Designing a minibinder against a bacterial CheW-like domain protein

The target, a bacterial CheW-like domain protein: MTDLVLVFALGGRRAALPTDVLHSVVELDAVCPIPRAPEFVLGLSALRSHTLTVVDAAAALGIAAPRAAVEGSRAAIVDFEGHRYALVVDSIDDVAERLSEPTPVPGETGPGWQRASEGLIETARGPAMLLSLGALIAGPGAMAA

The starting binder, 75 residues long: SREEEVELLLKGIGEQMERYFERNIESPLERAEEAGDRERARRWREKAEEYEERMEEAKREYEEQKRRMRREARR

Predicted complex (target, then binder):
Amino acid sequence: MTDLVLVFALGGRRAALPTDVLHSVVELDAVCPIPRAPEFVLGLSALRSHTLTVVDAAAALGIAAPRAAVEGSRAAIVDFEGHRYALVVDSIDDVAERLSEPTPVPGETGPGWQRASEGLIETARGPAMLLSLGALIAGPGAMAA
Amino acid sequence: SREEEVELLLKGIGEQMERYFERNIESPLERAEEAGDRERARRWREKAEEYEERMEEAKREYEEQKRRMRREARR
Repeated sequence: MTDLVLVFALGGRRAALPTDVLHSVVELDAVCPIPRAPEFVLGLSALRSHTLTVVDAAAALGIAAPRAAVEGSRAAIVDFEGHRYALVVDSIDDVAERLSEPTPVPGETGPGWQRASEGLIETARGPAMLLSLGALIAGPGAMAA
Repeated sequence: SREEEVELLLKGIGEQMERYFERNIESPLERAEEAGDRERARRWREKAEEYEERMEEAKREYEEQKRRMRREARR
């Protein structure tokens, strides 16, 4: 059970996050922009009596421009440092068993994946890039400070 | 209700604007000052001047957004 990950597609690759940080998968409603937020932060959405910070994961990796419209998309709801985020990805697959520890990713992946990936893991649904949630949410400019 | 949802969102937006300023300016400046690194602290103070214009613009955008969202919720 502690070895379960959410598997999803991101930037044309299979990616994974531990279910320990995963609250749910929901269909997003309207997203309200936050003035002058980083471009990969699409805005806030409401869920029940809480707000979700909506993050475009590909943009947070620096591998795509932020999406213009995400209402109706499924997003992974995760908790990080006391805040709840909705991660918008290419598509959400399913929860799967993690079968290995991370290993170095062969080949060139680019600075975004190098920053945010902990390595390649095997899952019951195939190999996947294990993401560091904190590194992902920090975005492309995190090392500049 | 729609009005309650709008107020929740507006509160959240305001809080995130403050959080991003703290992360991008105040925290780095505080760290430089605590470390006694006078050159780094000076550089961050200079960046703070640049961010004041950005923050003032963001506040104007936020006030416009508040008016718009509140108006729409009353319809």

The binder's first helix lies across target strand residues Leu44 to Ala46 and the loop from Ile34 to Val41, reaching His83 and Tyr85. Its second helix meets that target loop around Pro35 and Arg36. All structures here are computed, and every binding outcome is inferred from them, not measured.

Each variant is compared with the reference, the best design so far. Replacements are always in the binder, and target residues are marked as such.

Problem: What does M17Q/Y20V do to the starting design?

Solution: Predicted affinity decreases. In the reference, Met17 rests on target Pro35, and Tyr20 covers target Ala37, Pro38 and Val41. The variant cannot be placed reliably, but a polar glutamine and a small valine plausibly cover this nonpolar loop less well.

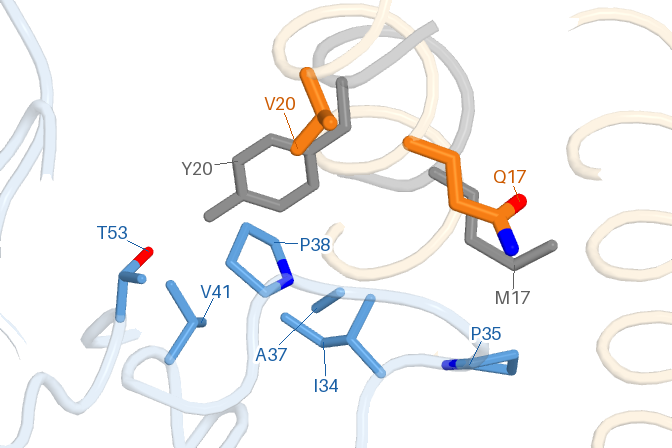
Y20V and M17Q near target Pro35, Pro38 and Val41, with old side chains gray, new ones orange and target residues blue. Each close-up shows one of several predicted models, with close polar atoms joined by dashes; the description keeps to bonds found in a majority of the models.

Problem: How does L8N/E57W fare?

Solution: It is predicted to be strongly deleterious. Leu8 originally lies against target Ser49, His50 and Thr51, while Glu57 grazes target Arg36. Losing leucine's packing may matter, but no dependable pose shows it.

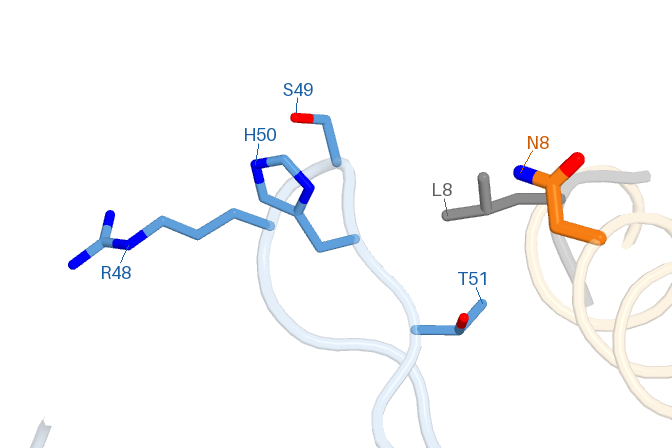
L8N, laid onto the earlier design's pose, beside target Ser49, His50 and Thr51.

Problem: What follows from two new aromatic rings, G12F/R19Y?

Solution: Predicted affinity is essentially unchanged, and the reference stays. Phe12 reaches target Thr51, but Tyr19 gives up arginine's contacts with target His83 and Tyr85. Elsewhere, binder Arg23 gains a hydrogen bond while Glu5 and Leu8 lose packing, so gains and losses may cancel.

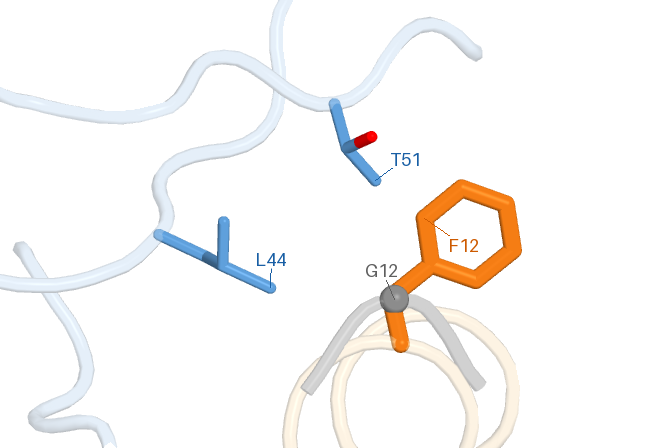
G12F beside target Leu44 and Thr51.

Problem: And L8Y/R19L?

Solution: Predicted affinity falls. Leucine cannot reproduce Arg19's hydrogen bond to target Tyr85, and Tyr8 may fit poorly by target Ser49. The pose is too uncertain to confirm either idea.

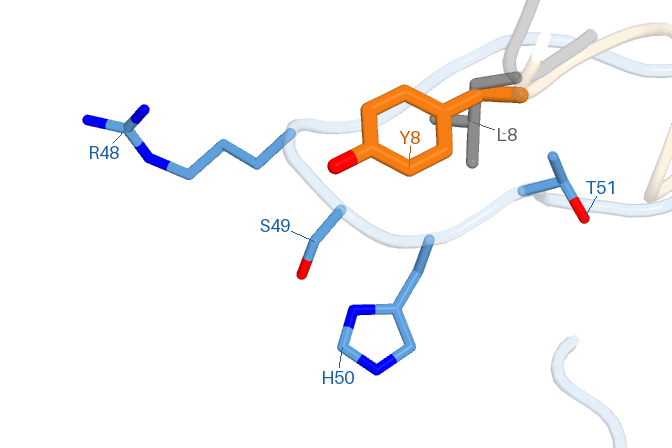
L8Y near target Ser49, His50 and Thr51.

Problem: What happens with E5D/M17G/R19M/Y20Q?

Solution: The set is predicted to be deleterious. No reliable pose emerges, but all four original side chains touch the target. Gly17 has no side chain to offer target Pro35 and may also weaken the helix.

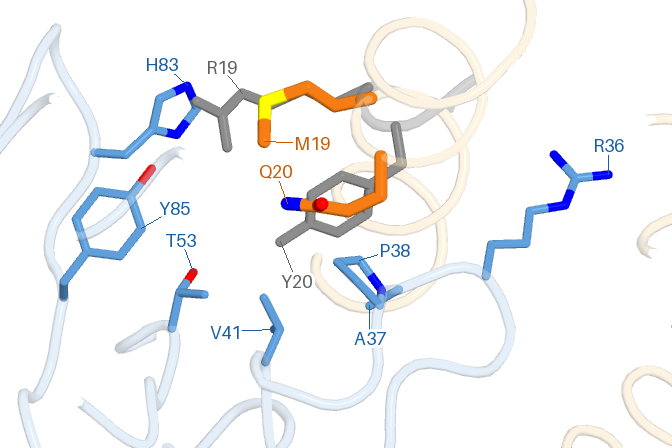
Y20Q and R19M near target Pro38, Val41, His83 and Tyr85.

Problem: What does R23F do alone?

Solution: Predicted affinity increases, and this variant becomes the reference. Arg23 only brushes target Ala138, and Phe23 makes no persistent contact, so the contacts do not explain the gain.

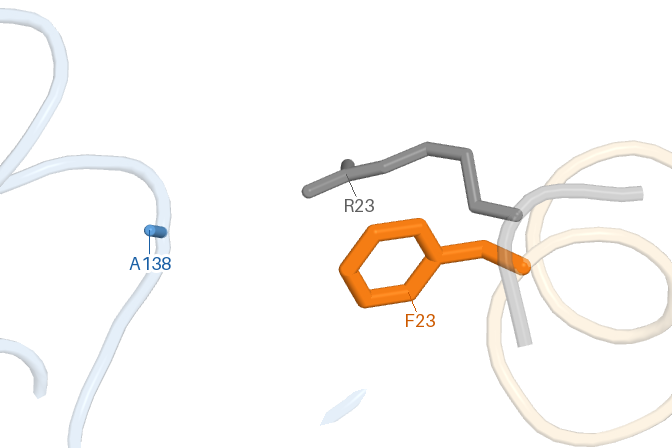
R23F beside target Ala138.

Problem: How does M17L/Y20L/Y51E/E56R compare?

Solution: Predicted affinity decreases. Leu17 still meets target Pro35, but Leu20 only skims the loop that tyrosine covers, and Arg19 loses target His83 and Tyr85. Neither Glu51 nor Arg56 holds the target. The first helix's lost contacts are a plausible cause.

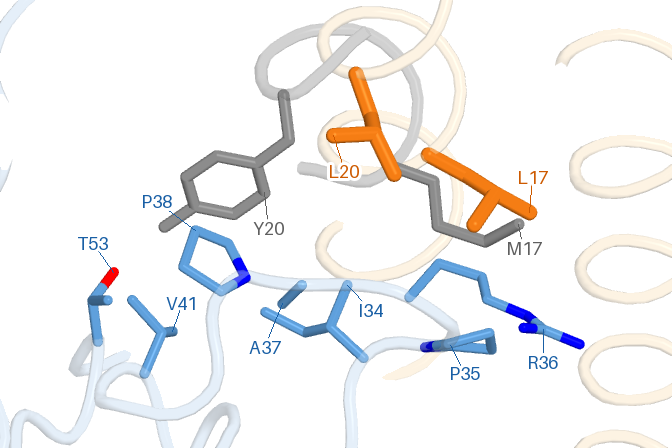
Y20L and M17L along the target loop from Ile34 to Val41.

Problem: Does K47R change anything?

Solution: It is predicted to be neutral and is not kept. Lys47 has no lasting contact, and arginine, with the same charge, only just reaches target Met143.

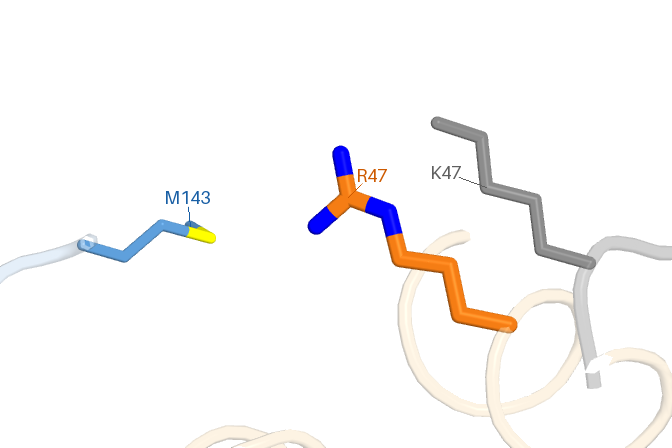
K47R near target Met143.

Problem: What comes of Q16E/Y20L/N24L/E57Q?

Solution: Predicted affinity increases greatly, and all four replacements enter the reference. Glu16 keeps glutamine's contact with target Ile34 and adds a hydrogen bond to target Thr53. Where Asn24 hardly reaches the surface, Leu24 settles against target Pro38, Phe40 and Ala138, perhaps compensating for the smaller Leu20, which retains only target Val41. Gln57 meets target Arg36, and Phe23 now finds target Phe80. Broader nonpolar coverage and the new hydrogen bond probably help, though no single replacement can take the credit.

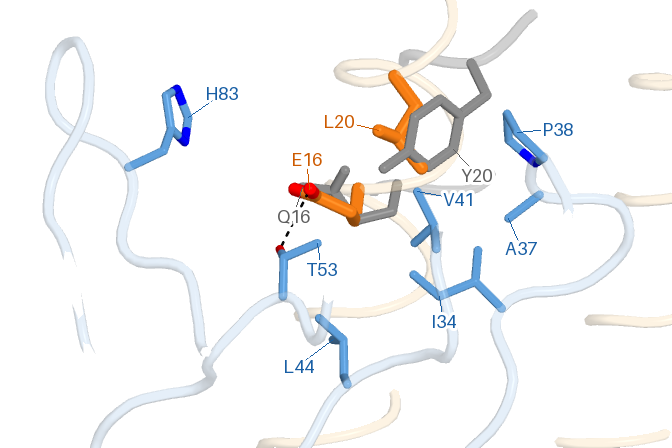
Y20L and Q16E with target Ile34, Val41, Leu44 and Thr53.

Problem: What is the effect of E5K/A58G?

Solution: The pair is predicted to be strongly beneficial and is carried forward. Lys5 preserves the contact with target Ala46 and adds a salt bridge to target Asp29, which glutamate would repel. Gly58 relinquishes most of alanine's packing against target Pro35 and Arg36, while Tyr51 gains target Pro38. Charge pairing may help, as may extra room for the second helix to settle.

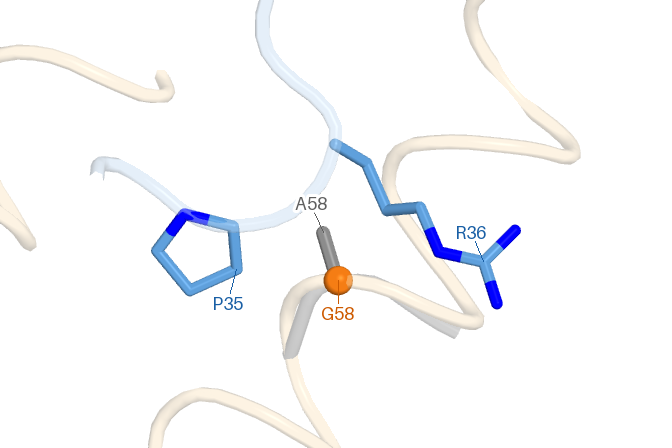
A58G beside target Pro35 and Arg36.

Problem: Where does I13Y/L20I/L24R/Q65N lead?

Solution: Predicted affinity drops sharply. In the reference, Ile13 fits among target Cys32, Ile34 and Leu44, and Gln65 bonds to the backbone of target Pro33. Tyrosine may crowd the first site, asparagine may fall short of the second, and Arg24 brings charge to a nonpolar patch. Without a trustworthy pose, these remain inferences.

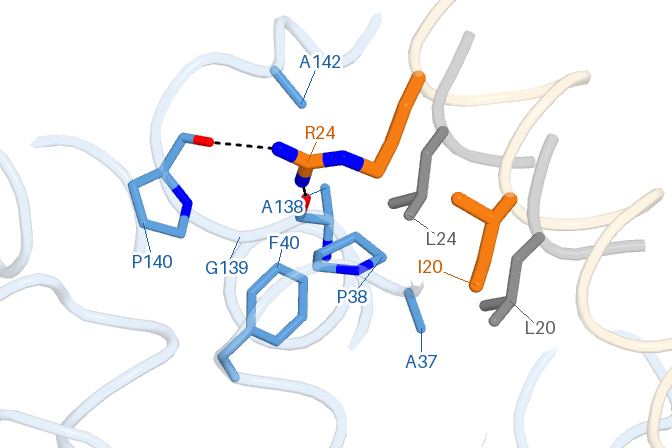
L24R and L20I near target Pro38, Phe40 and Ala138.

Problem: What about R19M by itself?

Solution: It is predicted to be strongly deleterious. Methionine still lies against target His83 but loses arginine's hydrogen bonds to target His83 and Tyr85, and Leu24 slips off target Phe40. This isolated replacement suggests that a long side chain is insufficient here without the polar tip.

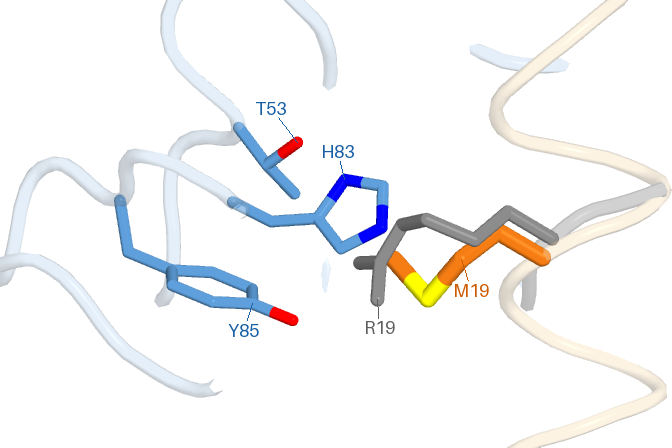
R19M with target Thr53, His83 and Tyr85.

Problem: How does R19G/F23Y/K47R/Q57E turn out?

Solution: Predicted affinity decreases greatly. Tyr23 and Arg47 add hydrogen bonds to the target backbone at Gly134 and Gly141, and Glu57 trades a hydrogen bond for a salt bridge with target Arg36. Yet Gly19 loses all of arginine's contacts, which probably outweighs these additions.

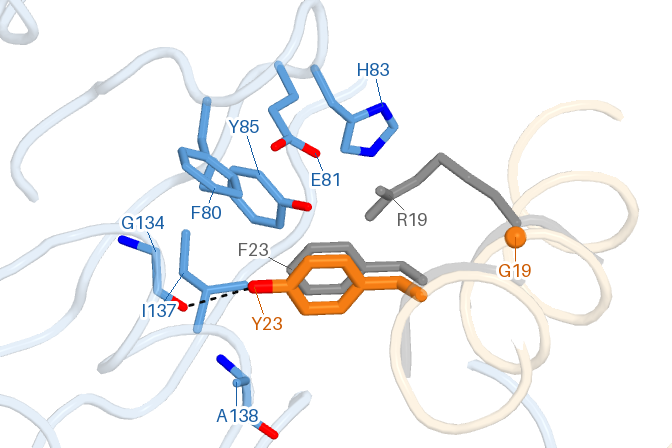
F23Y and R19G near target Phe80, His83, Tyr85 and Gly134.

Problem: What does E16Q/L24N/Y51F/G58A do?

Solution: A large decrease in predicted affinity follows. Gln16 loses the hydrogen bond to target Thr53, Asn24 leaves the nonpolar patch, and Phe51 loses target Pro38, although Ala58 meets target Arg36. Binder Ile13, Leu20 and Phe23 also shed contacts, suggesting that these positions support one another.

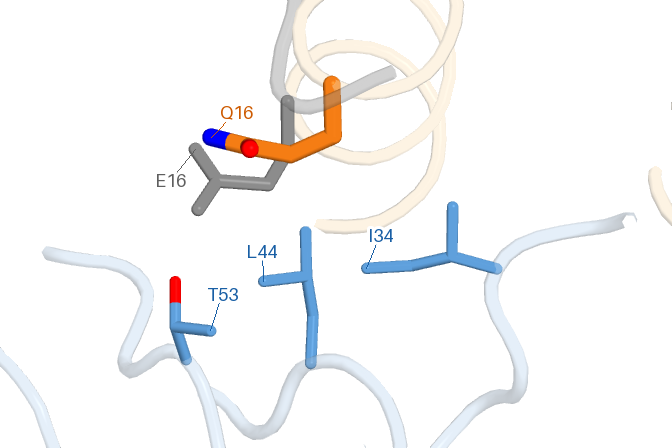
E16Q beside target Ile34, Leu44 and Thr53.

Problem: How does G12A/R19Y fare?

Solution: It is predicted to be deleterious. Ala12 gains target Thr51, and Tyr19 hydrogen-bonds to target Tyr85 but lacks arginine's bond to target His83. Binder Lys5 and Leu9 lose packing along the target strand from Leu44 to Ala46, which may add to the cost.

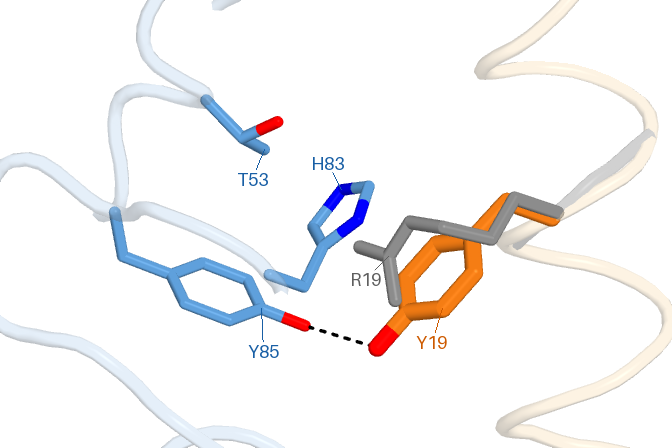
R19Y with target Thr53, His83 and Tyr85.

Problem: And K5E/G12A?

Solution: Predicted affinity declines. Glu5 loses the salt bridge to target Asp29, consistent with a preference for positive charge there. Ala12 again touches target Thr51 while Leu9 again loses target Leu44 and Ser45, so the added methyl group may nudge the helix.

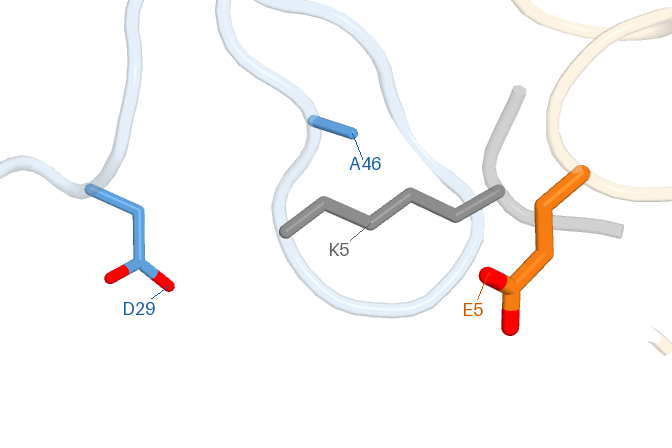
K5E near target Asp29 and Ala46.

Problem: What results from R19Y/Y51E?

Solution: This pair is predicted to be deleterious. Tyr19 again keeps the hydrogen bond to target Tyr85 but not to target His83. Glu51 loses target Pro38, and Arg54 loses packing on target Arg36 and its bond to the backbone of target Ala37. Either replacement could be responsible.

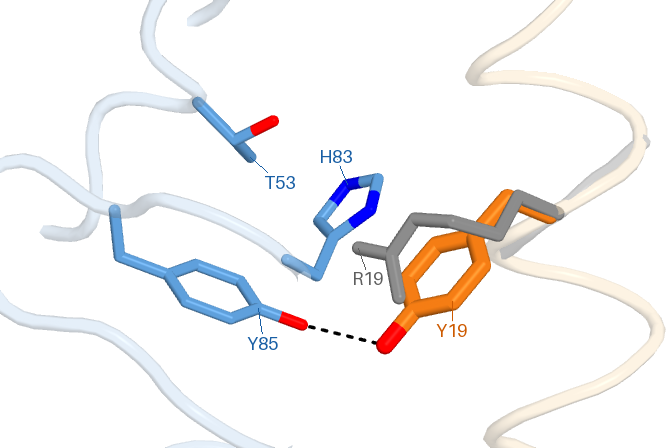
R19Y beside target His83 and Tyr85.

Problem: What happens with L8N/Q57Y/E61Q/Y62I?

Solution: Predicted affinity falls steeply. In the reference, Leu8 rests on target Ser49 and Thr51, Gln57 and Glu61 hold target Arg36, and Tyr62 grazes target Pro35. Neutral Gln61 cannot keep a salt bridge, and both variants containing L8N fare very poorly, but the uncertain pose leaves the cause open.

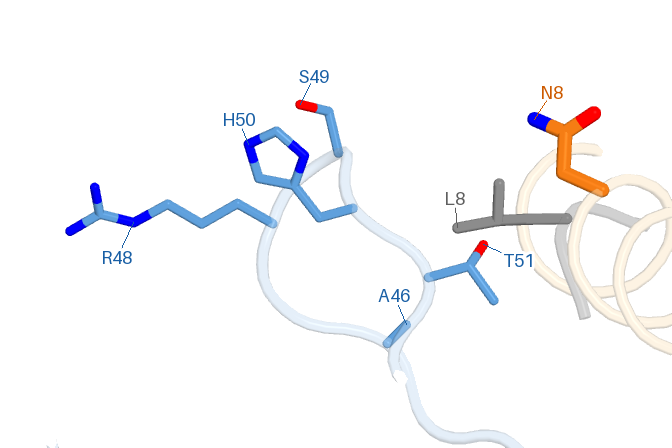
L8N near target Ala46, Ser49 and Thr51.

The best design overall carries E5K/Q16E/Y20L/R23F/N24L/E57Q/A58G, with a confidently modelled interface and predicted affinity far above the start.

Its sequence: SREEKVELLLKGIGEEMERLFEFLIESPLERAEEAGDRERARRWREKAEEYEERMEQGKREYEEQKRRMRREARR

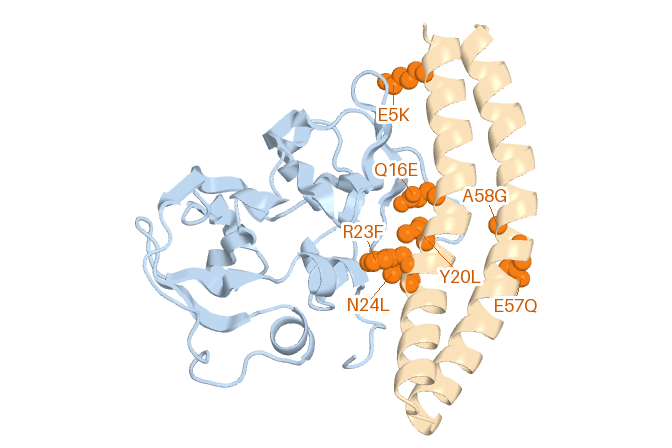
The final complex, with the target pale blue, the binder pale orange and side chains that differ from the start as orange spheres.

What, then, does this target want? The predictions favor a first helix with a continuous nonpolar face: Leu8, Leu9 and Ile13 toward the target strands, Met17, Leu20 and Leu24 along the proline-rich loop, and Phe23 by target Phe80. They favor specific polar partners alongside it: Lys5 for target Asp29, Glu16 for target Thr53, and Arg19 for target His83 and Tyr85. On the second helix, they favor Tyr51 against target Pro38, Gln57 and Glu61 around target Arg36, a small Gly58, and Gln65 reaching the target backbone. Of these, only Arg19 and Phe23 are supported by single replacements.

The predictions disfavor variants that put polar side chains at binder positions 8, 17 or 24, negative charge at 5, or a side chain unable to hydrogen-bond at 19. Variants that enlarge Gly12 bring no predicted gain, and new bonds at the edge need not repay those lost at Arg19.